# A nanobody against a DUF1330 domain-containing protein

The target is a bacterial DUF1330 domain-containing protein.

Target sequence: MTYERIMGLNVIDDAEYQKYRAGMEPILNSMGGAFGFDFRVSEVLRSKSADPINRVFTIDFPSEEVMNQFFSHPDYLILKEQYLDHAVNSRTIISMHKKSD

Starting nanobody, numbered sequentially along the chain: QVQLQESGGGLVQAGGSLRLSCTTSGFTFDKYRLSWFRQAPGEEREFVGEILLAVGATRYADSVKGRFTISRDNAKNTFYLQMNSLKTEDTAVYYCARGDLGIWDYRSPKNYDPWGQGTQVTVSS

All structures and binding effects here are computed rather than measured, and may be mistaken.

## CDR side chains facing the target's helices

Carrying L52G, the binder is predicted to attach to the target far less firmly. In the starting design, which is the current lead, L52 of CDR2 rests against target D75 and L79. Glycine removes that side chain, and no reliable bound arrangement emerges. The leucine probably fills space against the target helix that would otherwise be left empty.

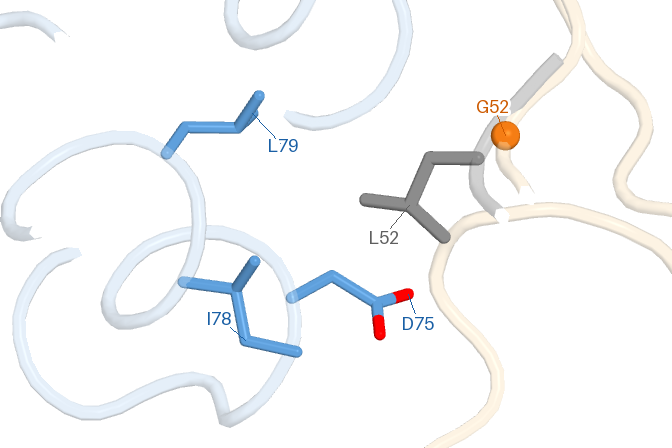
L52G beside target D75, I78 and L79, with the old side chain in gray, the new residue in orange and target residues in blue. Each close-up shows one of several predicted models, with close polar atoms joined by dashes; the text counts only contacts that most of the models share.

With A57W, the binder is expected to grip the target much worse than the current lead. A57 in CDR2 lies against target Y83 and forms a backbone hydrogen bond to it. The tryptophan design cannot be placed on the target with confidence. Alanine lets a backbone come close to its partner, and a bulky indole plausibly prevents that approach.

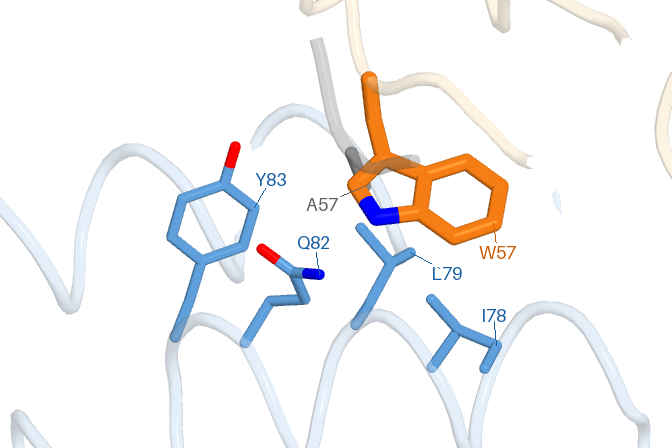
A57W with target I78, L79, Q82 and Y83.

The computed verdict on W104V is greatly reduced binding. W104 in CDR3 spreads its rings over target Q69, H73 and P74, while the valine design has no dependable binding mode. Valine is also hydrophobic, but seems too short to cover this patch.

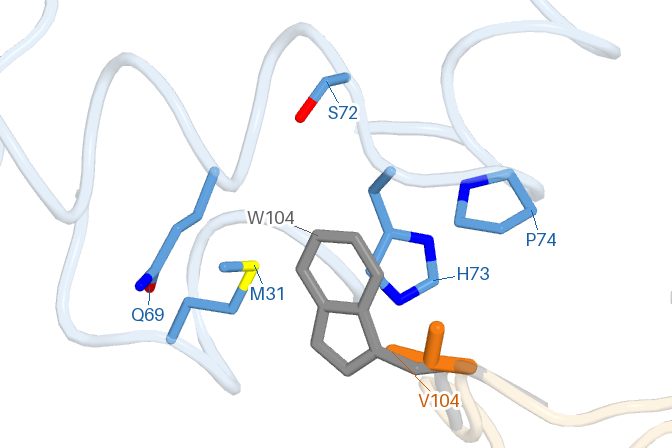
W104V with target M31, Q69, S72, H73 and P74.

Against L52R, the current lead is predicted to remain the better binder by far. The leucine's contacts with target D75 and L79 give way to an uncertain complex. Arginine could in principle pair with D75, but a long, charged chain is probably a poor fit beside the nonpolar L79.

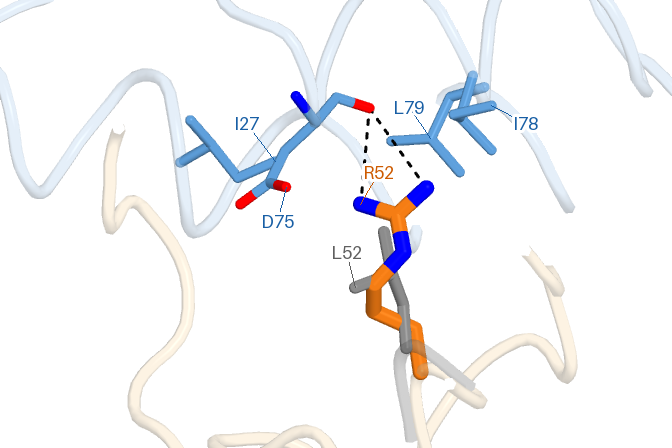
L52R with target I27, D75, I78 and L79.

R33H/A57M renders the binder far less potent in predicted binding. In the current lead, R33 of CDR1 forms a salt bridge with target D75, and A57 sits against target Y83. Histidine is shorter than arginine and mostly neutral, while methionine needs more room than alanine. No trustworthy complex results, and either substitution or both could be responsible.

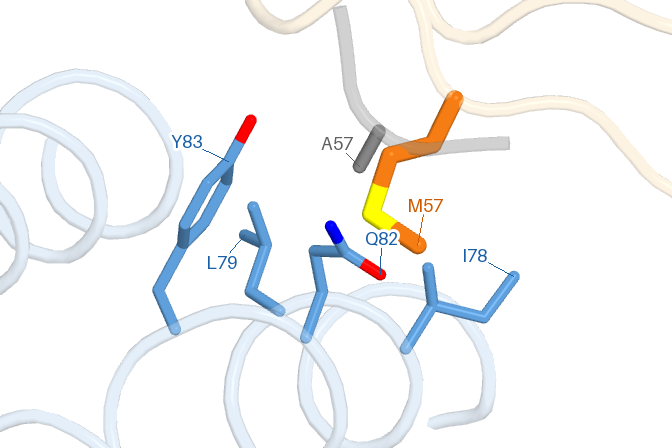
A57M with target I78, L79, Q82 and Y83.

Carrying A57L, the binder is expected to attach less firmly. The leucine reaches target I78, L79, Q82 and Y83, but the backbone hydrogen bond from position 57 to Y83 is gone. Binder V55 also loses its backbone bond and its packing with Y83, and binder T58 loses its backbone bond to Q82. A new salt bridge from binder R59 to target D75 does not make up the difference. As with tryptophan, extra bulk appears to push the CDR2 backbone away from its partners.

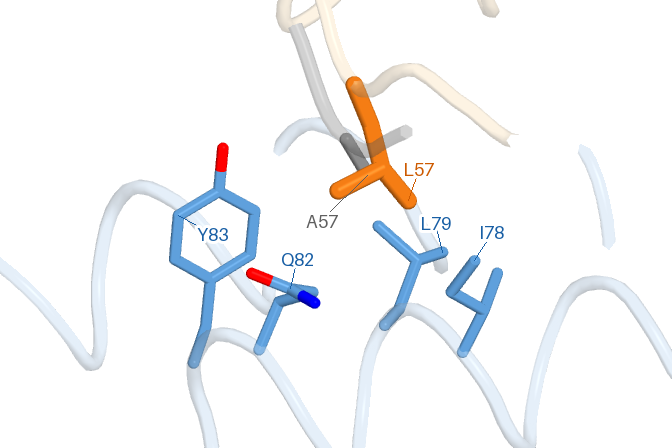
A57L with target I78, L79, Q82 and Y83.

## Around target P74 and D75

With Y106F, the modelled binder grips the target about the same, so the starting design remains the current lead. Both rings at this CDR3 position lie against target P74. The ring apparently supplies the contact, with little help from the tyrosine hydroxyl.

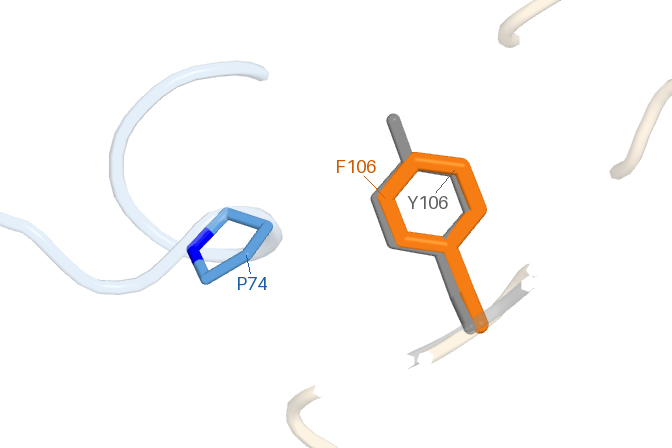
Y106F with target P74.

The predicted verdict on R33I is reduced binding. The salt bridge from R33 to target D75 disappears, and isoleucine only grazes the aspartate. Binder R59 picks up a salt bridge to D75, yet the design still falls short, which suggests that a positive charge is valuable at position 33 itself.

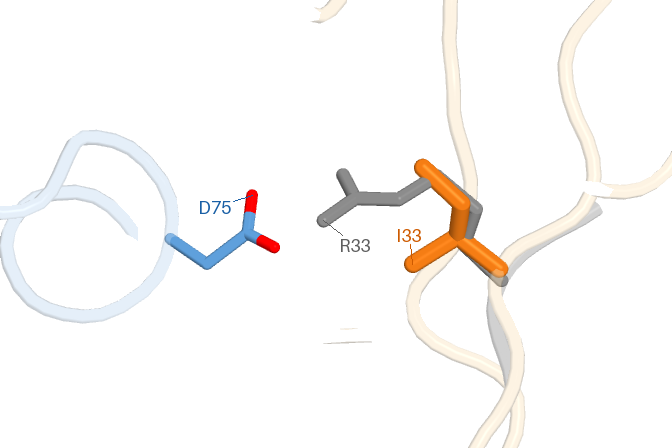
R33I with target D75.

If G102K goes ahead, the current lead is expected to be much the better binder. G102 in CDR3 makes backbone hydrogen bonds to target H73 and D75, and the lysine design finds no convincing placement. Glycine probably permits a close approach or a backbone shape that lysine cannot adopt, however attractive its charge might be to D75.

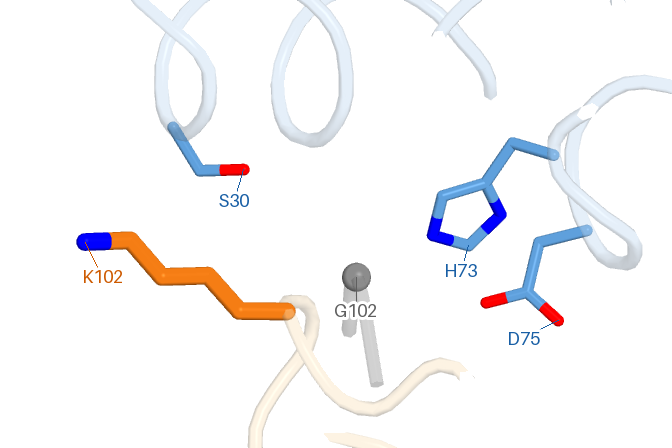
G102K with target S30, H73 and D75.

L52K is predicted to render the binder far less potent at binding the target. Where leucine meets target D75 and L79, lysine yields no reliable structure from which to read contacts. Together with the glycine and arginine designs, this points to a need for nonpolar bulk at position 52, despite the nearby acid.

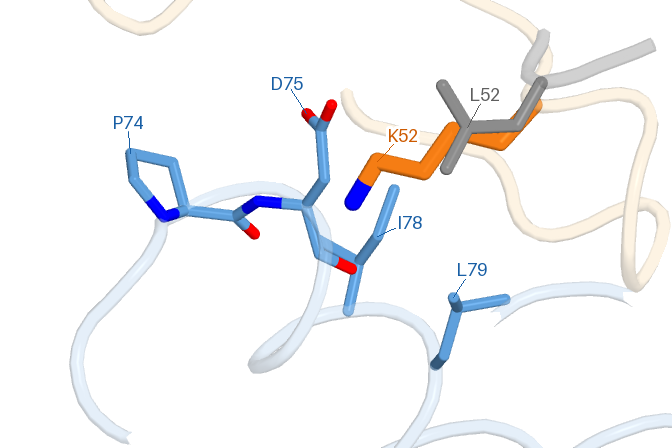
L52K laid onto the earlier design's pose, with target P74, D75, I78 and L79.

Carrying R59N, the binder is computed to attach less firmly. R59 in CDR2 runs along target P74 and I78 and forms a hydrogen bond to the P74 backbone. Asparagine keeps only the I78 contact. It can donate hydrogen bonds too, but likely lacks the reach.

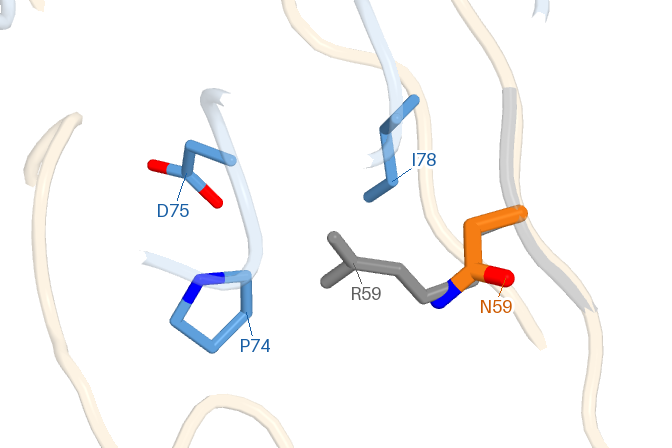
R59N with target P74, D75 and I78.

## Target Y83 and the H73–P74 patch

With G56P, the binder is predicted to grip the target better, and this design becomes the current lead. G56 in CDR2 only brushes target Y83, whereas P56 makes a backbone hydrogen bond to it. Binder V55 gives up its own backbone bond to Y83 and gains contact with target K19. Proline restricts backbone motion and may hold the loop in a shape that suits this surface.

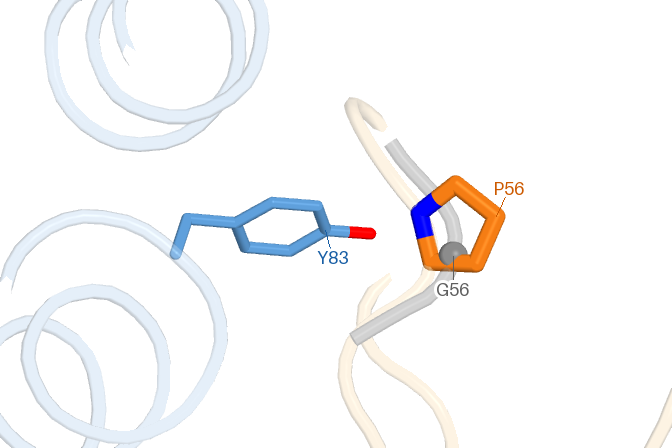
G56P with target Y83.

The computed verdict on R59Y, made on the new lead, is sharply reduced binding. Arginine's hydrogen bond to the target P74 backbone and its contacts with P74 and I78 give way to an unresolved binding mode. Like asparagine, a rigid phenol seems unable to replace a long, flexible chain with hydrogen bond donors at its tip.

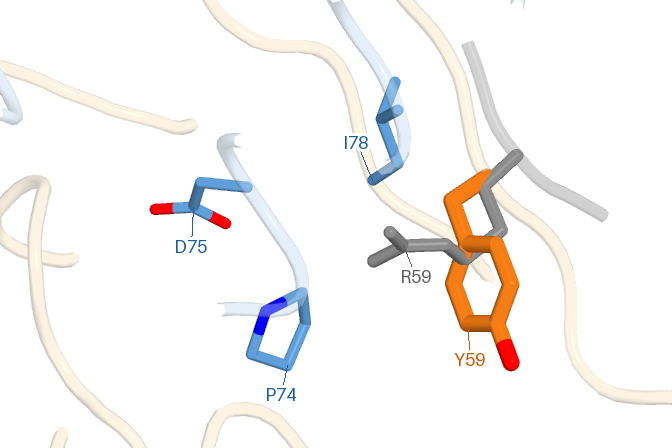
R59Y with target P74, D75 and I78.

Against P56G/G102S, the current lead is predicted to bind better by a wide margin. The pair alters P56, whose backbone bonds to target Y83, and G102, whose backbone bonds to target H73 and D75. No credible complex is obtained. Undoing the proline presumably accounts for some of the loss, and its size suggests that even a small side chain at 102 is unwelcome, although G102S is not tried alone on this lead.

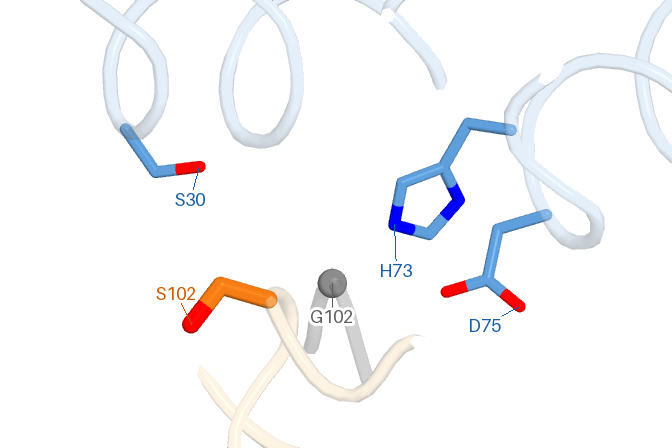
G102S with target S30, H73 and D75.

Carrying W104S, the binder is expected to attach less firmly. Tryptophan covers target Q69, H73 and P74, while serine keeps no lasting contact with the target. Neighbouring binder I103 gains a backbone hydrogen bond to H73, which may soften the loss. Both this design and W104V suggest that the patch needs a broad side chain.

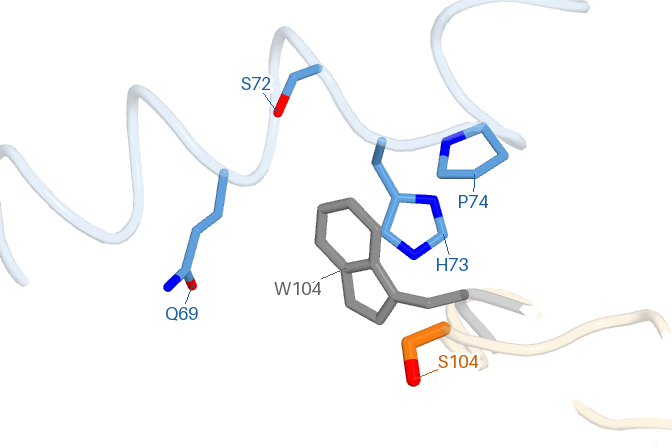
W104S with target Q69, S72, H73 and P74.

## The rim of the interface

With A54V, the modelled binder grips the target better, and V54 joins P56 in the current lead. A54 in CDR2 has no persistent target contact, while valine lightly touches target A22 and G23. These small residues leave an exposed helix surface that a somewhat larger nonpolar group may cover, though such faint contact is only a tentative explanation.

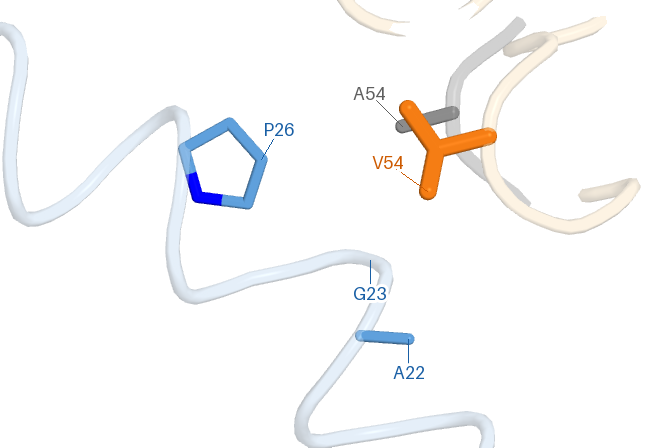
A54V with target A22, G23 and P26.

If D30S/R107K goes ahead, the current lead is predicted to be outperformed, so both substitutions are kept. Binder position 30 in CDR1 loses a negative charge, and position 107 in CDR3 exchanges one positive side chain for another. Neither stays in contact with the target before or after. The contacts therefore do not explain the gain, and neither substitution can be credited alone.

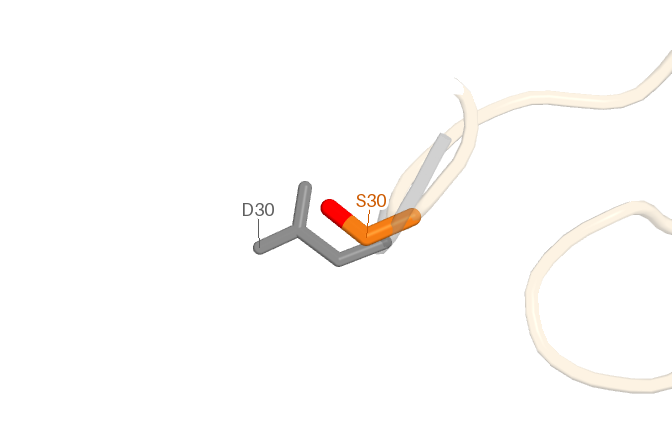
D30S on the binder, with no target residue close enough to be drawn.

## The whole interface

The best design overall carries D30S/A54V/G56P/R107K. It is predicted to bind far better than the starting nanobody, and its interface is modelled with confidence.

Final sequence: QVQLQESGGGLVQAGGSLRLSCTTSGFTFSKYRLSWFRQAPGEEREFVGEILLVVPATRYADSVKGRFTISRDNAKNTFYLQMNSLKTEDTAVYYCARGDLGIWDYKSPKNYDPWGQGTQVTVSS

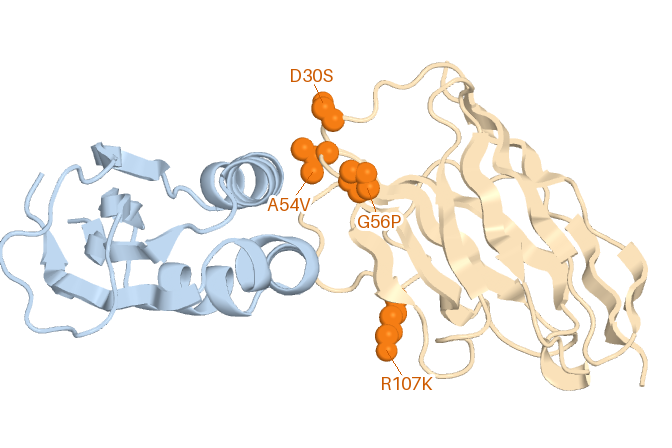
The final complex, with the target in pale blue, the binder in pale orange and side chains that differ from the start as orange spheres.

The predictions favor a binder that surrounds target H73, P74 and D75. In the final model, binder R33 and R59 both form salt bridges with D75, and R59 also bonds to the P74 backbone. Glycine at binder position 102 supplies backbone hydrogen bonds to H73 and D75. A broad tryptophan at 104 and an aromatic ring at 106, either tyrosine or phenylalanine, cover P74. Binder E50 places a like charge near D75, but its effect is untested.

Along the target's helices, the predictions favor nonpolar CDR2 residues of closely matched size. Binder L52 meets target D75, I78 and L79, V54 meets G23, and V55 meets K19 and Y83, while L101 from CDR3 covers target P26 and I27. Proline is preferred at 56 and alanine at 57, where it now rests on target I78. In this arrangement, binder P56 and T58 make backbone hydrogen bonds to target Y83 and Q82, respectively.

The changes to avoid, on these predictions, are glycine or a positive charge at binder position 52, added bulk at 57, a side chain at 102, a small residue at 104, and loss of the arginine at 33 or 59.